# Recognizing the strands of a sunflower DUF4283 protein

An exposed β-strand poses a double chemical problem: its backbone needs precisely aligned hydrogen-bond partners, while its side chains need a complementary surface. The site on this target, a DUF4283 domain-containing protein from Helianthus annuus, presented several strands bearing aliphatic, aromatic and charged groups to an 80-residue minibinder.

Target sequence: MEDDVLVLDPSISSLAFFYGKGAVGRTLGFQELRSLKASLMEAGFGGASIQYLGGLSVLVSFDNEEMLSKLLIEKESWSRWFSSFQPWLGQALPYERLAWVNIHGVPPHLVSRSVFDLIGNIYGKVVHSSQFLDSDGDLSYDRLGILLDSGNKVNGLLISVGKIRDIRCG

Starting binder: GKYWLNVIFVTEEEPDENGEGFNPFKPPPPKSKSPRPDLNNRVFDTKEEMLEGLEELKQLLRDYGFSEEQIDKAEKVILQ

Predicted starting complex, target first:
């Protein structure tokens, strides 16, 4: 039974190159992640190399190692982009992944951004909502970016029932 | 009043042919229509007719390939 266990040696991974030369960070949100390199450049931390680690996590390095030291030196230096930021030492990171998730079939009387977000949040944390008014006229459909904490593929089914009330003369 | 019944699908997009899934550094890909059928957005005059429609919907979902667990879980969430 224990012979079925694959033992991996992390000391030979390509990320070991970054020990002492990079930092692992988790961004505050999707927008910070998406714009990270440009935002670092605008703030005076140009030349950043960003390696995506999944979810909201990245490995950050610079050609000029002094830049990395400046970013790491105190929380106020990095907290505008990251909720955590630490030298890379091969830490185990919590499993996180981002996925596009489609929601189809919301009835017209329930269509709203908040309803789509509520539905998406059943399955994970909604981190990106498209503007559903920009769709091709199908208001019953939306696509969300969702932060997930498992490898289980989202395949959800909801049945919605209720009573329609006639608020006119009736 | 009248009673409504509909089904909502929540599905994770497949990675593209190169294995590229969600890429936060690229613009979101264009939306594509879900291939899942619009199984209904039905309105009924009575609760009894709606309940009959619900049983019909459950059978369509079975024919489409959903498991009994998926159908049972979906019903419990909404029938309050």
């Amino acid at each position: 039974m224990e012979d079925d266990v694959l033992v991996l040696d992390p000391s030979i991974s390509s990320l070991a190159f970054f020990y002492g030369k990079g930092a692992v960070g988790r961004t505050l949100g999707f927008q910070e992640l998406r714009s990270l390199k440009a935002s670092l450049m605008e703030a005076g931390f140009g030349g950043a190399s960003i390696q995506y680690l999944g979810g909201l996590s990245v490995l950050v390095s610079f050609d000029n190692e002094e830049m990395l030291s400046k970013l790491l030196i105190e929380k106020e230096s990095w907290s505008r982009w990251f909720s955590s930021f630490q030298p890379w030492l091969g830490q185990a990171l919590p499993y996180e992944r981002l996925a596009w998730v489609n929601i189809h079939g919301v009835p017209p009387h329930l269509v709203s951004r908040s309803v789509f977000d509520l539905i998406g949040n059943i399955y994970g944390k909604v981190v990106h909502s498209s503007q559903f008014l920009d769709s091709d006229g199908d208001l019953s459909y939306d696509r969300l970016g969702i932060l997930l904490d498992s490898g289980n593929k989202v395949n959800g089914l909801l049945i919605s029932v209720g009573k329609i009330r006639d608020i006119r003369c009736g | 009043g009248k009673y409504w019944l509909n089904v909502i699908f929540v599905t994770e997009e497949e990675p593209d042919e190169n294995g590229e899934g969600f890429n936060p550094f690229k613009p979101p890909p264009p939306k594509s229509k879900s291939p899942r059928p619009d199984l209904n957005n039905r309105v009924f005059d009575t609760k009894e007719e709606m309940l009959e429609g619900l049983e019909e919907l459950k059978q369509l979902l079975r024919d489409y390939g959903f498991s009994e667990e998926q159908i049972d879980k979906a019903e419990k969430v909404i029938l309050q």

The binder's first strand paired with two target segments, around N102–H104 and V154–I164. A long binder loop passed over target W100 and R143, and two helices covered target L157 and I159. Every structure and binding outcome here came from computation rather than experiment. Each mutant was made from, and compared with, the working design, meaning the best design up to that point.

## K2E and V77E

With K to E at position 2 and V to E at position 77, the binder was predicted to engage the target more strongly than the starting design did. Position 2 kept its backbone hydrogen bond to target I164, while helix position 77 left target L158. New hydrogen bonds linked binder Q70 to target N155 and the backbone of binder L79 to target I159 and S160, perhaps outweighing the lost packing. Both mutations were carried forward.

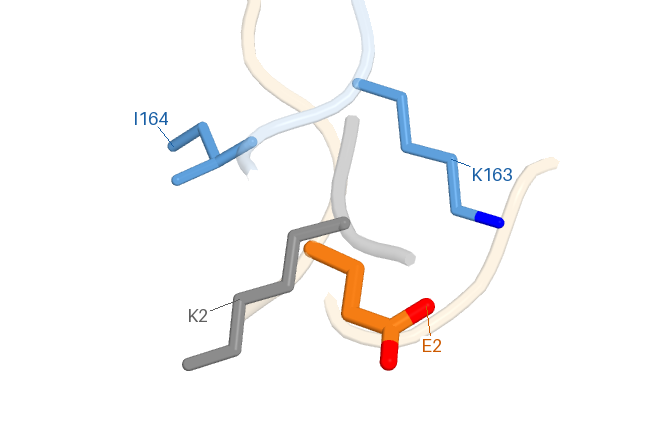
K2E beside target K163 and I164, with the old side chain gray, the new one orange and target residues blue. These views use one predicted model apiece and draw its polar contacts as dashes; the text goes by what most predictions agree on, which may be fewer bonds.

## E12D and Q70D

With E to D at position 12 and Q to D at position 70, predicted binding fell sharply. Strand residue D12 retained the salt bridge to target R97 but lost contact with target A99. Helix residue D70 gave up the hydrogen bond to target N155. Both side chains had become shorter, suggesting insufficient reach.

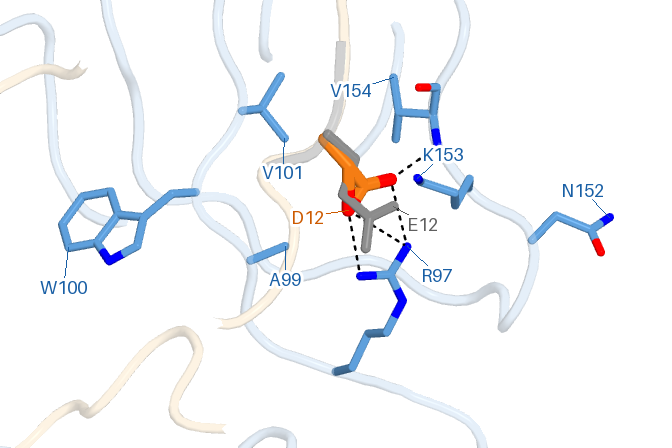
E12D among target R97, A99, K153 and V154.

## F22P and A74N

Changing F to P at position 22 and A to N at position 74 was computed to reduce affinity. In the loop, proline still met target A99 and W100 but missed F30 and L98, which the larger phenyl ring had reached. Binder N74 added a hydrogen bond to the backbone of target L157, apparently too little compensation.

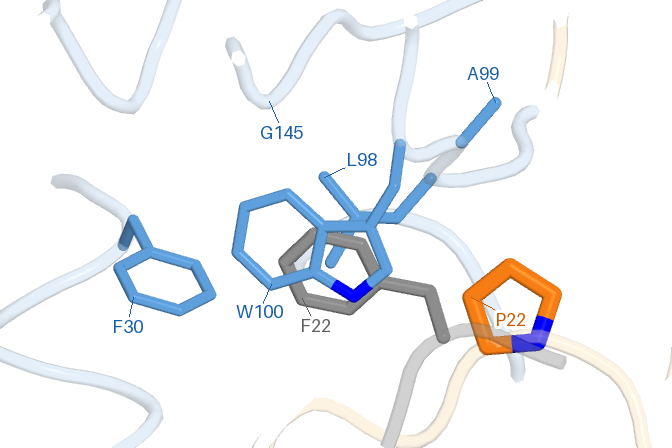
F22P near target F30, L98, A99 and W100.

## P28L and L54E

The mutant with P to L at position 28 and L to E at position 54 engaged the target less strongly than the working design in the model. Loop residue L28 added target F30 and R34 to its W100 contact, but helix residue E54 only grazed target I159. Placing a carboxylate beside aliphatic side chains may have cost more than the loop gained.

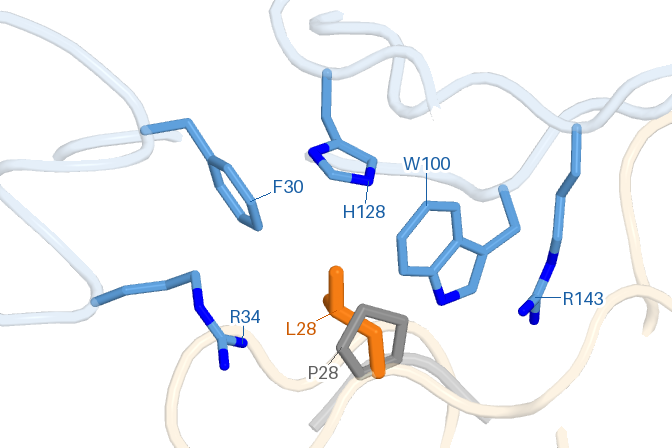
P28L beside target F30, R34 and W100.

## W4Y and P35L

With W to Y at position 4 and P to L at position 35, predicted binding went up. On the binder's strand, tyrosine preserved packing against target P107 and H109 and added hydrogen bonds to target S160 and the V161 backbone. Loop residue L35 merely brushed target H104, so the phenol was the likelier contributor, though it was not tested alone. Both mutations entered the working design.

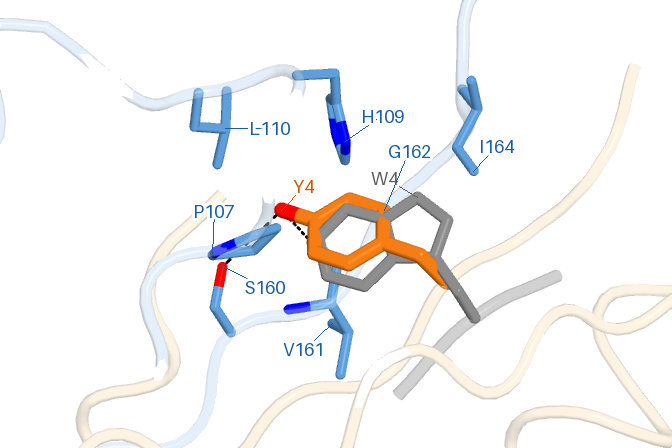
W4Y among target P107, H109, S160 and V161.

## I8Q and P30D

Together, I to Q at position 8 and P to D at position 30 were modelled as an affinity-reducing change. Strand residue Q8 hydrogen-bonded to target G105 and S160 but stopped packing against L158, while the backbone of binder D30 bonded to target R143. Binder Y4 lost its own bond to S160, suggesting that the new amide competed for an occupied partner.

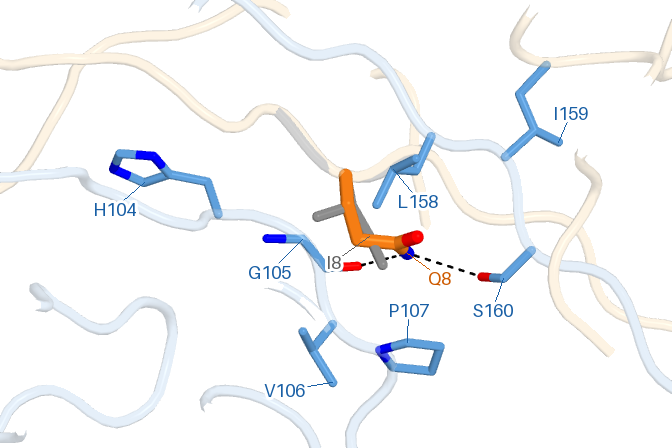
I8Q near target G105, V106, L158 and S160.

## F9L and F66V

The mutant carrying F to L at position 9 and F to V at position 66 was expected to hold the target less strongly than the working design. Both positions still touched target L157, and position 9 kept its backbone bond to target H104. The contacts did not explain the decline.

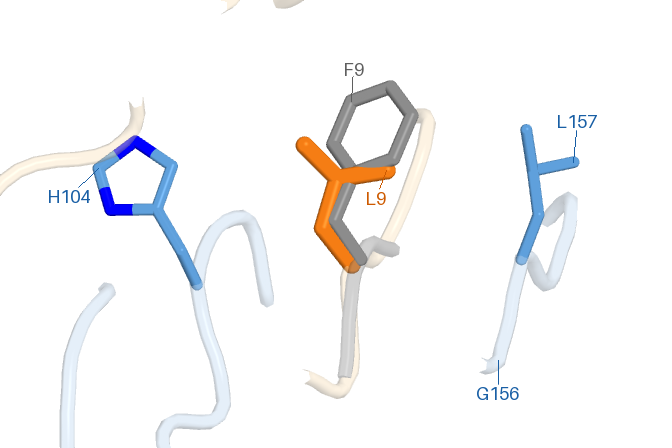
F9L beside target H104, G156 and L157.

## Y4W and N40Q

Computed binding dropped steeply with Y to W at position 4 and N to Q at position 40. Tryptophan reached target L110 but lost the P107 contact and the hydrogen bonds to S160 and V161. Loop position 40 remained at the fringe of target G105. This again pointed toward tyrosine's hydroxyl, although the second mutation could have contributed.

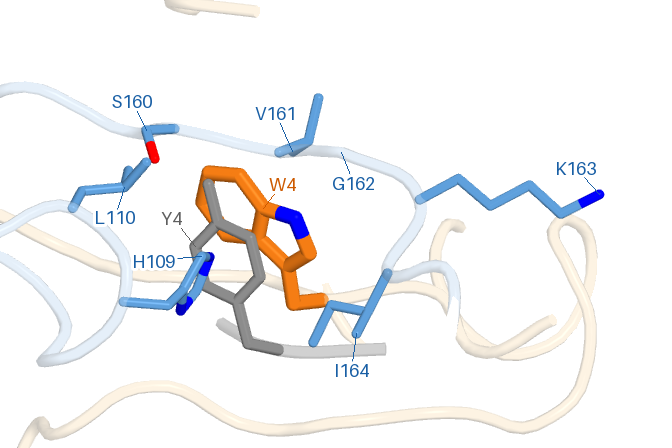
Y4W among target H109, L110, S160 and V161.

## K31E and E75D

Changing K to E at position 31 and E to D at position 75 was predicted to be roughly affinity-neutral. Loop position 31 exchanged a salt bridge with target D142 for a hydrogen bond to target Y141, possibly an even trade. Helix position 75 hardly met target I159 in either form. Neither mutation was kept.

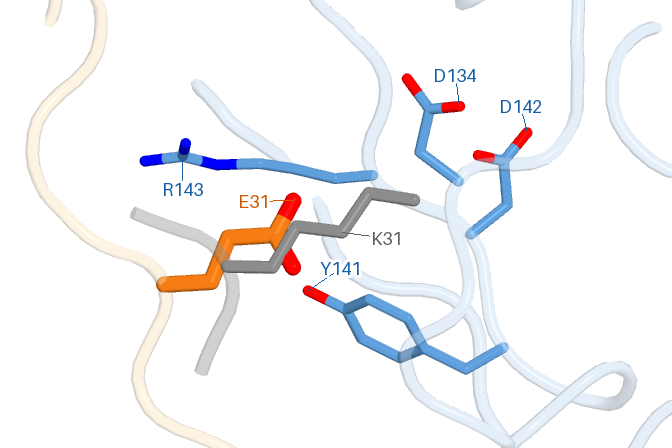
K31E near target Y141, D142 and R143.

## V7A and L79P

With V to A at position 7 and L to P at position 79, the modelled binder engaged the target far less strongly than the working design. Strand residue A7 only skimmed target L157. Binder P79 lost the packing against target L158 and the backbone bonds to I159, S160 and V161. Proline has no amide hydrogen and restricts the backbone, which plausibly prevented this pairing.

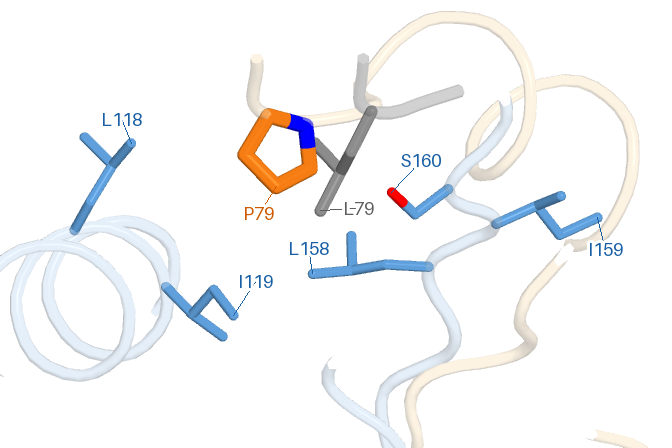
L79P beside target L158, I159 and S160.

## S34A and F66P

Predicted binding went far down with S to A at position 34 and F to P at position 66. Loop position 34 shifted from target H104 to Y141. Binder P66 still touched target L157, but binder A74 lost that contact and binder L79 left target L158. Proline may have disturbed the placement of the second helix.

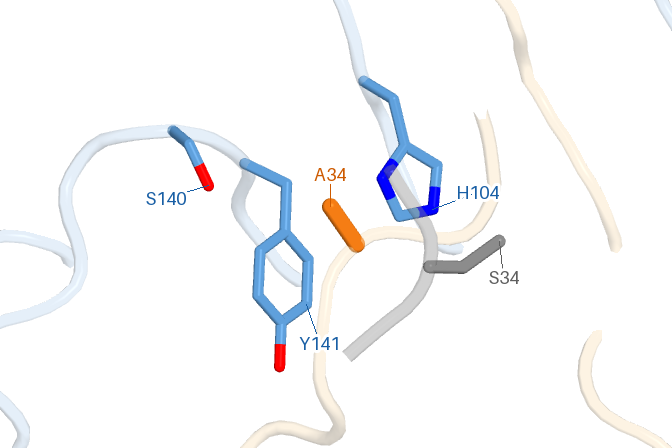
S34A near target H104, S140 and Y141.

## T11A and P24E

The pairing of T to A at position 11 with P to E at position 24 lowered the computed affinity. Strand position 11 retained its backbone bond to target N102. Loop position 24 lost contact with target L33 and Y52, and binder F25 also left L33. That patch probably suited a compact nonpolar ring better than a charge.

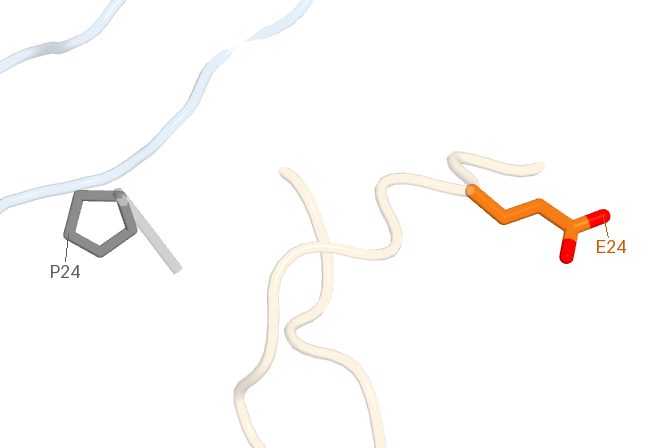
P24E, with the old binder laid onto the new pose and no target residue close enough to draw.

## Y4M and N6I

The mutant with Y to M at position 4 and N to I at position 6 was predicted to engage the target much less strongly than the working design. Both strand positions kept their backbone pairing, but their side-chain hydrogen bonds to target S160, V161 and G105 vanished. Binder L79 also lost its pairing with target I159 and V161. Nonpolar packing seemed a poor substitute for this polar network.

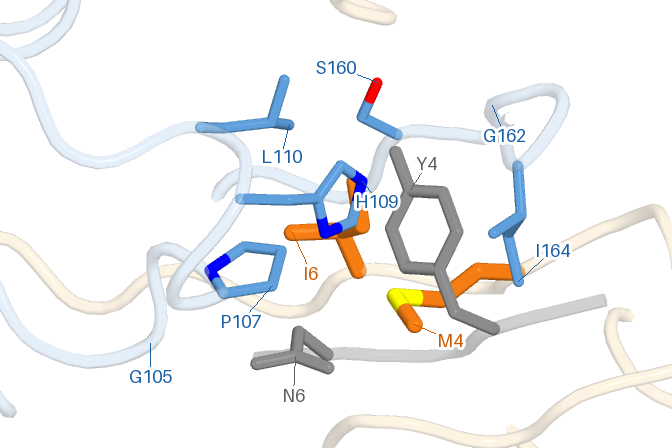
Y4M and N6I near target G105, P107, H109 and S160.

## V10N and E13F

With V to N at position 10 and E to F at position 13, modelled binding went down. Strand residue N10 gained a hydrogen bond to target Y123 but lost target I103. Loop residue F13 lay against target N102 and R143 without glutamate's hydrogen bond or salt bridge. Either change in polarity could have been responsible.

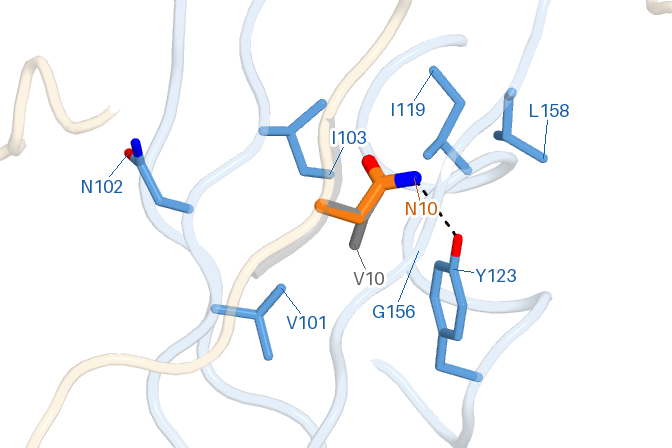
V10N among target I103, Y123 and G156.

## N41S and L54A

Changing N to S at position 41 and L to A at position 54 greatly reduced the predicted affinity. Loop position 41 stayed peripheral, whereas helix residue A54 no longer reached target I159, and binder L79 lost its backbone bond to that residue. As with the earlier glutamate, removing leucine's nonpolar bulk was a plausible cause.

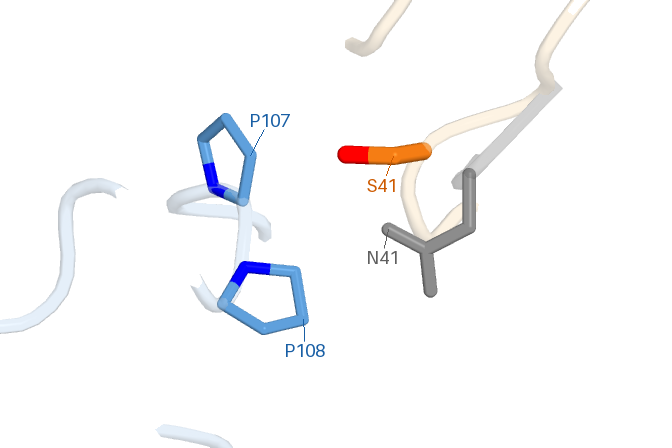
N41S beside target P107 and P108.

## L5M and L61Y

With L to M at position 5 and L to Y at position 61, the binder was computed to engage the target far less strongly than the working design. Strand residue M5 settled against target V161, and helix residue Y61 still touched target L157. However, binder Y4 lost its packing against target P107 and H109 and its hydrogen bond to V161. The longer side chains may have displaced the strand.

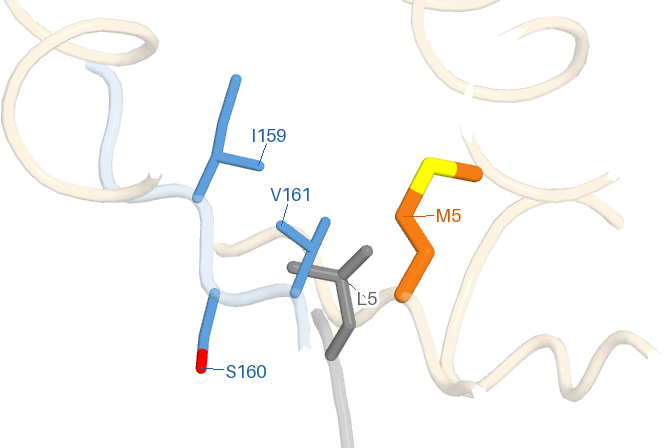
L5M near target I159, S160 and V161.

## The final design and what the site favored

The best design combined K to E at position 2, W to Y at position 4, P to L at position 35 and V to E at position 77. Its predicted binding was far better than the starting binder's, and its interface was modelled with confidence.

Final binder: GEYYLNVIFVTEEEPDENGEGFNPFKPPPPKSKSLRPDLNNRVFDTKEEMLEGLEELKQLLRDYGFSEEQIDKAEKEILQ

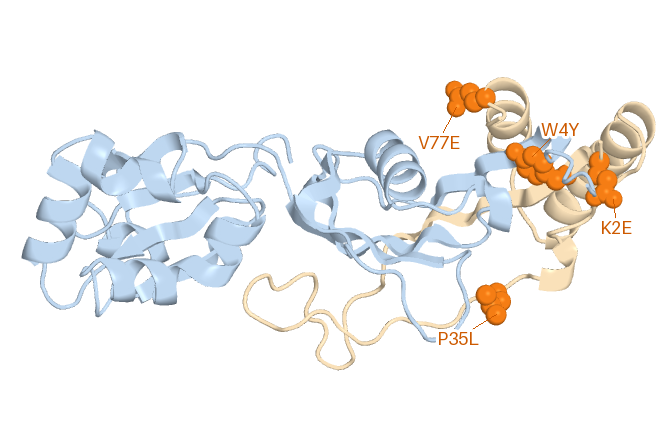
The whole final complex, with the target pale blue, the binder pale orange and side chains that differ from the start as orange spheres.

The predictions favored a binder strand paired with both target segments, reinforced by backbone bonds from binder L79. Because mutations came in pairs, individual preferences remained inferences. Along the binder's strand, the favored pattern was tyrosine at 4 for packing and hydrogen bonding, an amide at 6, and branched aliphatic groups at 8 and 10. Glutamates at 12 and 13 then met target R97 and R143. In the long loop, binder F22 and P24 covered the patch around target F30, L33 and Y52, while binder L54, L61 and F66 supplied nonpolar cover for target I159 and L157.

The predictions disfavored proline at binder positions 22, 66 and 79, charge at 24 and 54, and shorter side chains at 12, 54 and 70. They also disfavored polar groups at 8 and 10, where new hydrogen bonds came at the expense of nonpolar packing.